We begin with a 115-residue nanobody set against a largely helical patch of a TetR-family transcriptional regulator from Thiohalorhabdus denitrificans. Every structure and every effect on binding here is a computed judgment of a modelled interface, not a measurement.

The target sequence: MGRLSSAREELITTAADELWQGSYGSVGVGALCSAAGVKRGSFYYFFDSKDDLVLAALEHSWERMQAQFERVLGDESVPPLQRLPRFFDAVAEMHDRVRQESGHVPGCPFGNLSVELGNFHDPIRERVADIFRRATAHFAGLLRAAHAAGEIPLESPEEAERRAEQIFGAMQGAQVLAKTHADPDAIRRMAPVAVAIARGDAES

The starting nanobody: QVQLQESGGGLVQAGGSLRLSCAVSGINIFNYRMYWYRQAPGKQRELVAIIGMMGDTIYADSAKGRFTISRDNTKNTVYLQMDNLKPEDTAVYYCNARNLSGDYWGQGTQVTVSS

Predicted starting complex, target first:
């Protein structure tokens, strides 16, 4: 009863952990089952394939990341535009802790997976694209709040979305640099650029 | 050489609390999912709690609301805080570290809850 009812959750959380620490290509169904303490027959009871499990694991990982977006970008005790460098700092601080504990900077799990599979695996690519749209929507909401507070000019909803995508791109690029150089400060150094984008300073 | 060493077990009155520790050497627990299992006399070993690499926790129904698993990666140690203990919690408690390439077990620590 309790063992079987938790097996699905054990598979999902194990896959999320292994994708975060490694890659799609480095995990197989047998190895995931062994790591989760789940029999292979139980895997196929819950999931048709490795990909179905990976999709569930991505949603699980997003739920954790969404909470961080809500906590930092939704913090009404801080003026909206100031929340942006705080978000970049929060991401950098997480990478600092991981580097101290492991010696590595892991980067963004969704960005890593996009690079590994983006040209070769449409179901995973499409899910990551949807997750990126959800993340971008948080930045767009922040920009609208900053405009409502008189902190930035904003001529249209489409402009908020475009600047939000630019900010997200800057964050993704900074995480690639942080991972590659083992230097989370690359993320902190991108915060002024993100603020400039929010203000429209990079527009033509 | 990988070693998992449980401690903190003992005799406690029903309603009491214990904190188990699992000190790990030979591996970095950062790269492992950490588990507590228990085995009562004459029963099969059963899962108690899991803490993932990112800190997500899963509890068996018998543990929910009473037990808390935690990890301190800088001390390479995992904990199980057990509150409101009941006689049916009497068992040997085992720490387990698992990932795709390794599966390591401790020797266990006895917890006895008297009525």
């Amino acid at each position: 009863m309790g063992r079987l009812s938790s097996a699905r959750e054990e598979l999902i959380t194990t896959a999320a952990d292994e994708l975060w620490q490694g890659s799609y290509g480095s995990v197989g169904v047998g190895a995931l089952c062994s790591a989760a303490g789940v029999k292979r027959g139980s895997f196929y009871y819950f999931f048709d394939s490795k990909d179905d499990l990976v999709l569930a694991a991505l949603e699980h990982s997003w739920e954790r990341m969404q909470a961080q977006f809500e906590r930092v970008l939704g913090d009404e005790s801080v003026p909206p535009l100031q929340r942006l460098p705080r978000f970049f700092d929060a991401v950098a601080e997480m990478h600092d802790r991981v580097r101290q504990e492991s010696g590595h900077v892991p980067g963004c799990p969704f960005g890593n997976l996009s690079v590994e599979l983006g040209n070769f695996h449409d179901p995973i690519r499409e899910r990551v694209a949807d997750i990126f749209r959800r993340a971008t929507a948080h930045f767009a909401g922040l920009l609208r709040a900053a405009h409502a507070a008189g902190e930035i000019p904003l001529e249209s909803p489409e402009e908020a979305e475009r600047r939000a995508e630019q900010i997200f791109g800057a964050m993704q690029g900074a995480q690639v640099l942080a991972k590659t150089h083992a230097d989370p400060d690359a993320i902190r150094r991108m915060a002024p650029v993100a603020v400039a984008i929010a203000r429209g300073d990079a527009e033509s | 050489q990988v070693q998992l060493q449980e401690s903190g077990g003992g005799l406690v009155q029903a309603g009491g609390s214990l904190r188990l520790s699992c000190a790990v050497s030979g591996i970095n627990i950062f790269n492992y999912r950490m588990y507590w299992y228990r085995q009562a006399p004459g029963k099969q070993r059963e899962l108690v709690a899991i803490i993932g690499m990112m800190g997500d926790t899963i509890y068996a129904d018998s543990a929910k609301g009473r037990f808390t698993i935690s990890r301190d990666n800088t001390k390479n140690t995992v904990y199980l805080q057990m509150d409101n203990l009941k006689p049916e919690d009497t068992a040997v408690y085992y720490c387990n570290a698992r990932n795709l390439s390794g599966d390591y077990w401790g020797q266990g620590t006895q917890v006895t809850v008297s009525s």

Residues are numbered sequentially along each chain, with no antibody scheme, and changes always refer to the binder. In CDR1, Phe30 rests against target Trp20 and Val98, while Arg33 forms a salt bridge with target Asp17. In CDR2, Met53 and Met54 lie over target Asp17 and Trp20. CDR3 brings Arg98 against target Ala35, and Leu100 against target Glu18, Val27, Ala31 and Leu32. This design is our reference until a mutant outranks it.

Were the binder to take on R98S+L100Y, the predicted result would be a loss of binding. The CDR3 contacts at target Ala35 and around Ala31 give way to a complex that cannot be modelled with confidence. Serine shortens one side chain while tyrosine enlarges the other, and either could be responsible.

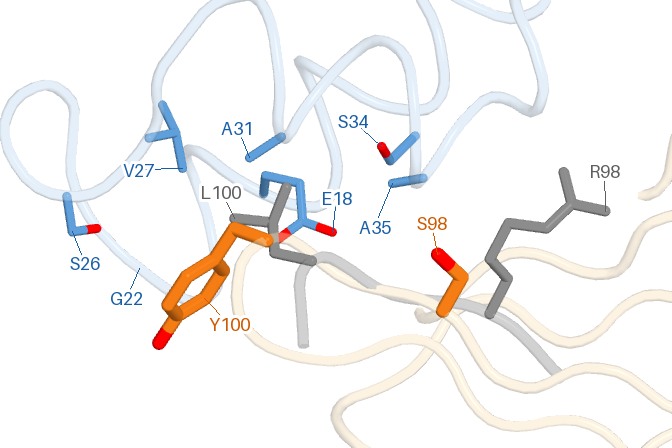
R98S+L100Y near target Glu18, Val27, Ala31 and Ala35, with old side chains gray, new ones orange and target residues blue. These views use one predicted model apiece and draw its polar contacts as dashes; the text follows the consensus of the predictions, so the two can differ.

Relative to the reference, D56H seems to favor complex formation in the model. In CDR2, Asp56 makes a salt bridge with target Arg64 and a hydrogen bond to target His60. Histidine instead hydrogen-bonds to target Glu9 and leans on Thr13, while binder Met54 trades packing on target Arg64 for Asp17. Giving up a salt bridge may pay because this face is rich in acids, which would suit a neutral hydrogen-bond donor better than another carboxylate. D56H joins the reference.

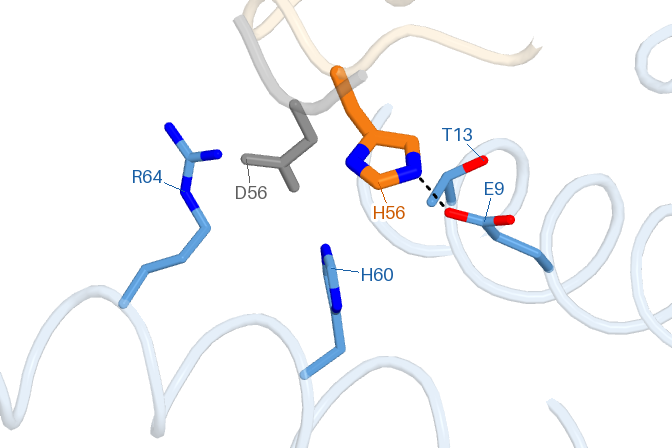
D56H among target Glu9, Thr13, His60 and Arg64.

One would expect the L100Y mutant to bind far more weakly than this reference. Leucine fits against the mostly nonpolar cluster of target Val27, Ala31 and Leu32, whereas tyrosine yields no reliable placement. With the change isolated, we can infer that the site poorly accommodates its large, rigid ring.

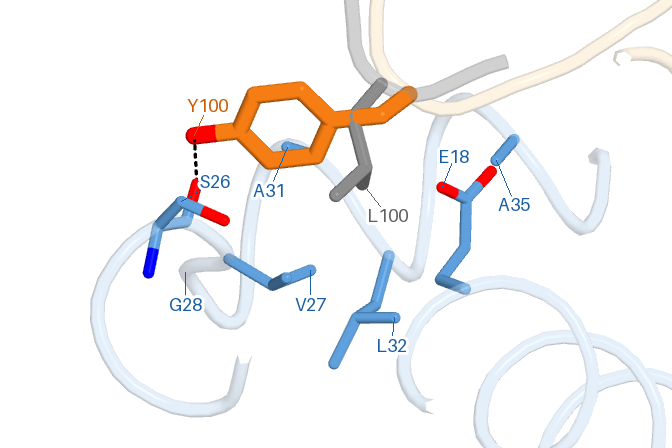
L100Y beside target Glu18, Val27, Ala31 and Leu32.

With I50Y+L100R, the predicted result is a large loss of binding. Ile50 in CDR2 ordinarily packs against target Glu10, and Leu100 covers the nonpolar cluster, but the mutant has no convincing pose. Arginine might seem a partner for target Glu18, yet it also brings length and charge to a greasy spot. The bulkier Tyr50 could equally be at fault.

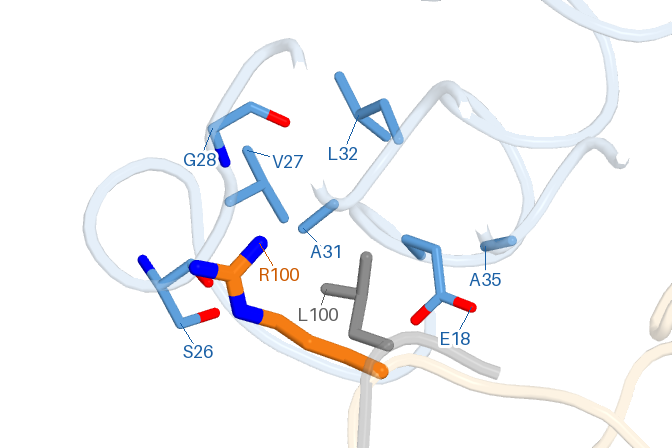
L100R laid onto the earlier design's pose, near target Glu18, Val27, Ala31 and Leu32.

Y35R seems to leave modelled complex formation about where it is. Tyr35 in CDR1 hydrogen-bonds to the backbone of target Ala35. Arginine, another long donor, reaches the backbones of both Ala35 and Ala36, while binder Asn31 loses its hydrogen bond to target Gln21. The exchange brings no clear gain, so Tyr35 stays.

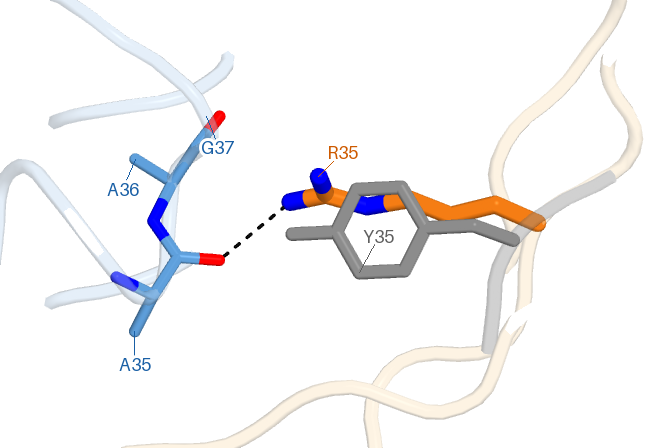
Y35R beside target Ala35, Ala36 and Gly37.

We would expect the I58T+L100V mutant to bind more weakly than the reference. In CDR2, Ile58 lies along target Glu9 and Glu10, but threonine only grazes Glu10. Val100 gains a backbone hydrogen bond to target Glu18 and lets go of Val27. Elsewhere, binder Arg33 adds a salt bridge to target Glu10, and binder Met53 meets target Trp20. Reduced packing from the smaller side chains plausibly outweighs these gains, though we cannot divide the cost between them.

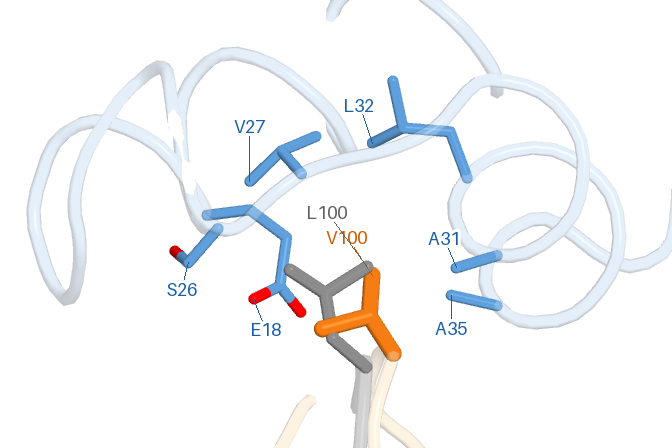
L100V near target Glu18, Val27, Ala31 and Leu32.

Should the binder take on N31F, the prediction is improved binding. Asn31 in CDR1 offers a hydrogen bond to target Gln21; phenylalanine packs against both Gln21 and target His104. A broad ring lying on an amide and an imidazole is probably worth more than that polar contact, even though binder Leu100 slips away from target Leu32. We carry N31F forward.

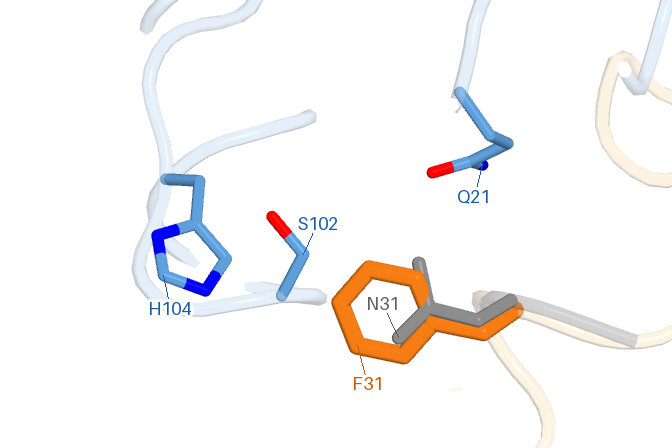
N31F with target Gln21, Ser102 and His104.

Against this new reference, L100Y appears to strongly disfavor the modelled complex. Leucine now touches target Glu18 and Ala31, and tyrosine again leaves the binder without a dependable pose. The new packing in CDR1 evidently does not offset a ring here.

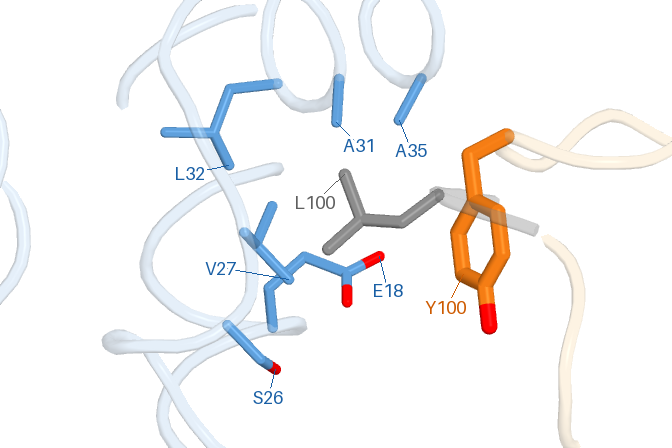
L100Y near target Glu18, Ala31 and Leu32.

The M54K+L100I mutant would be expected to bind much more weakly. Met54 nestles against target Ala16 and Trp20, with a backbone hydrogen bond to target Arg64, and Leu100 rests on target Glu18 and Ala31. No trustworthy pose emerges for the mutant. Lysine would put a positive charge on a hydrophobic surface close to that arginine, which makes it a suspect, although this pair alone cannot settle the matter.

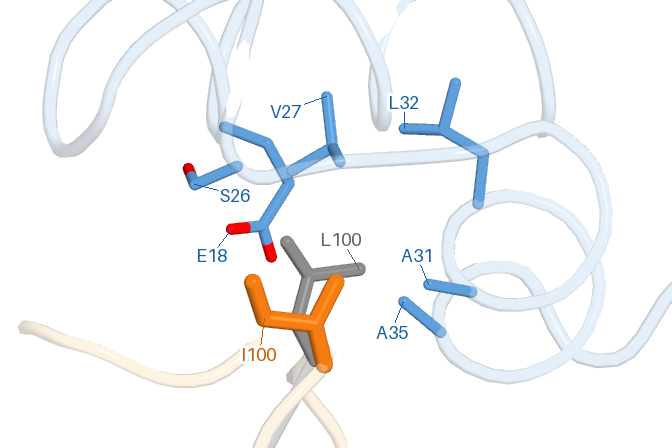
L100I near target Glu18, Val27, Ala31 and Leu32.

If the binder takes on R98P+L100F, the computed result is a steep loss of binding. Arg98 on target Ala35 and Leu100 on target Glu18 and Ala31 are replaced, and the placement becomes uncertain. Proline could distort the CDR3 backbone, and phenylalanine has much the same bulk as tyrosine. Their effects cannot be separated here.

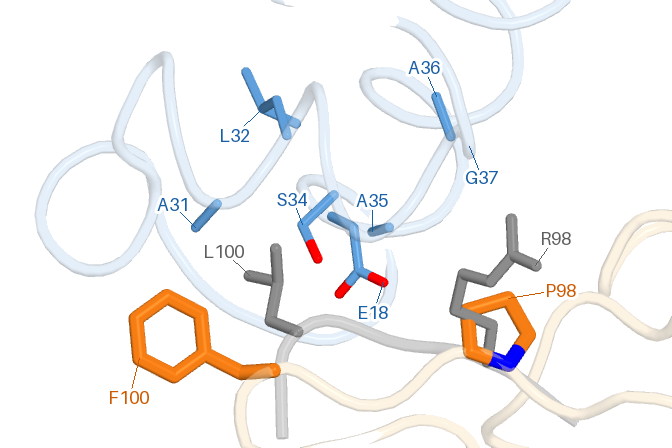
R98P+L100F laid onto the earlier design's pose, near target Glu18, Ala31, Ser34 and Ala35.

Relative to the reference, Y35F seems to heavily disfavor the predicted complex. Only a hydroxyl is removed, the group that hydrogen-bonds to the backbone of target Ala35, yet the pose is no longer credible. Since arginine is tolerated, a polar tip appears to matter more here than the ring.

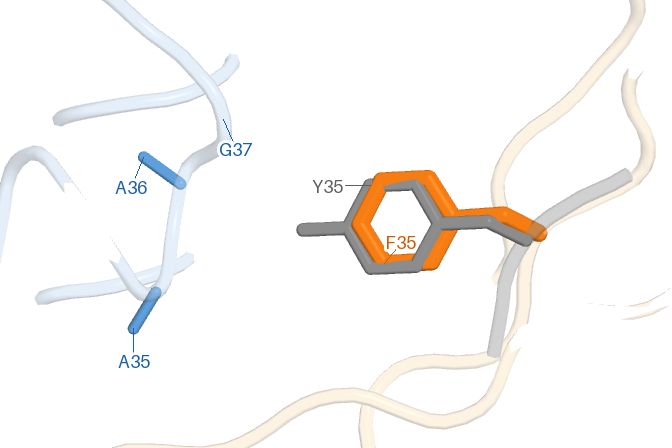
Y35F beside target Ala35, Ala36 and Gly37.

One would expect the I50V+L100I mutant to bind more tightly than the reference. Val50 withdraws from target Glu10 and makes no lasting contact. Ile100 keeps leucine's packing on target Glu18 and Ala31 and adds a backbone hydrogen bond to Glu18. Its branching may help position the loop, but Val100 makes that bond too in a weaker mutant, and neither change is tested alone. Both enter the reference. That Ile100 is acceptable also points toward lysine as the trouble in M54K+L100I.

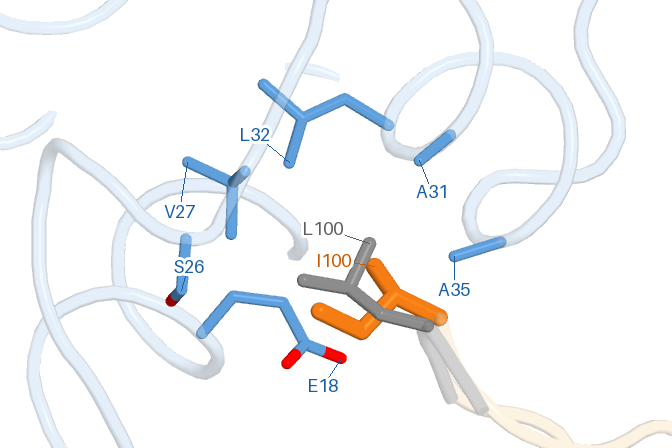
L100I beside target Glu18, Ala31 and Ala35.

Were the binder to adopt N99S, we would predict essentially no change in binding. Asparagine and serine alike only brush target Glu18 and Ala35 from CDR3, so there seems little to gain or lose. Asn99 remains.

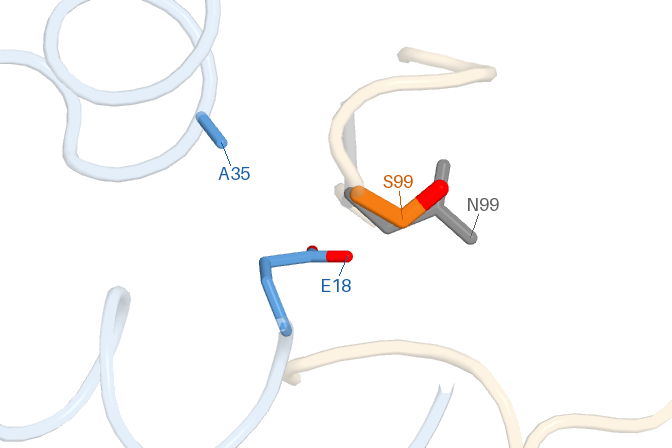
N99S near target Glu18 and Ala35.

Y35E+H56D appears to leave complex formation roughly unaffected in the model. Glu35 loses the bond to target Ala35 and sits near the like-charged target Glu10. Asp56 gives up target Glu9 and regains His60 and the Arg64 salt bridge, but approaches target Asp17. Binder Tyr37 gains a hydrogen bond to target Arg3, and binder Arg98 packs on target Ser34 while nearing Arg3's positive charge. Some CDR1 packing is lost as well. These contacts do not readily explain the tie, though it shows that the Ala35 bond is not always essential. The reference stands.

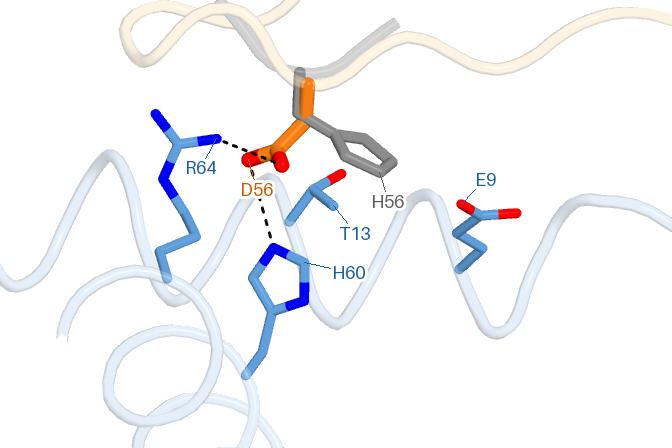
H56D among target Glu9, Thr13, His60 and Arg64.

We would expect the G52A+H56D mutant to hold the target more weakly. Gly52 in CDR2 just skims target Asp17, and alanine adds only a glancing touch on target Thr13. Asp56 again exchanges target Glu9 for Arg64, while binder Met54 leaves target Ala16 and binder Ile100 loses its backbone bond to target Glu18. This agrees with the earlier preference for histidine, though the added methyl may contribute.

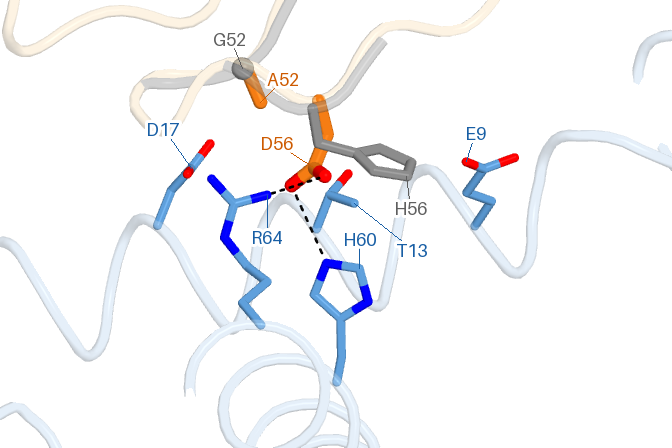
G52A+H56D near target Glu9, Thr13, Asp17, His60 and Arg64.

With S101K, the predicted result is no real change in binding. Neither serine nor lysine keeps contact with the target from this CDR3 position, so the added charge apparently finds no partner. We keep Ser101.

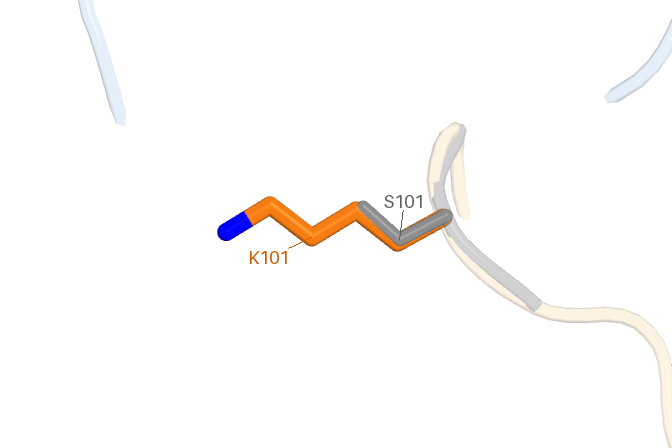
S101K, with no target residue close enough to be drawn.

The best design overall therefore carries N31F+I50V+D56H+L100I. It has a confidently modelled interface and is predicted to bind far better than the start.

Its sequence: QVQLQESGGGLVQAGGSLRLSCAVSGINIFFYRMYWYRQAPGKQRELVAVIGMMGHTIYADSAKGRFTISRDNTKNTVYLQMDNLKPEDTAVYYCNARNISGDYWGQGTQVTVSS

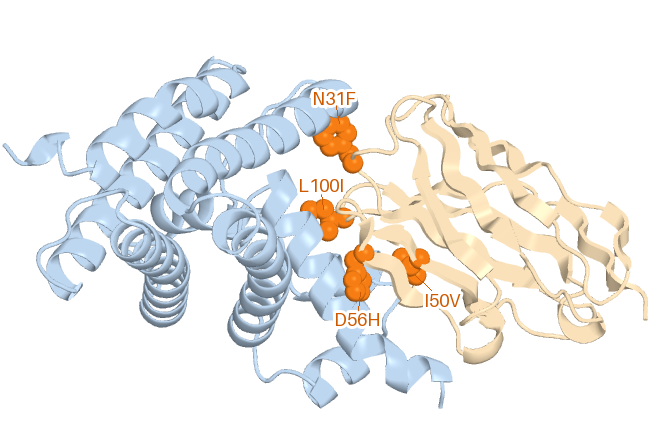
The whole final complex, with the target pale blue, the binder pale orange and side chains that differ from the start as orange spheres.

So what does this target want? The predictions favor an aromatic ring at binder position 31, against target Gln21 and His104, and histidine at 56, facing target Glu9. At 100 they favor a medium aliphatic side chain against target Glu18 and Ala31, with isoleucine there and valine at 50 the best pairing seen. Position 35 seems to need a polar end, as in tyrosine or arginine, while 99 and 101 are indifferent to the swaps tried.

The modelled interface also rests on binder Phe30, Met53 and Met54 around target Trp20, binder Arg33 at target Asp17, and binder Asn28 and framework Asn73 at target Glu101, although of these only Met54 is ever varied. The predictions argue most clearly against tyrosine at 100 and phenylalanine at 35. With less certainty, because the changes come in pairs, they also discourage phenylalanine or arginine at 100, lysine at 54, a smaller residue at 58, and replacing Arg98 with serine or proline.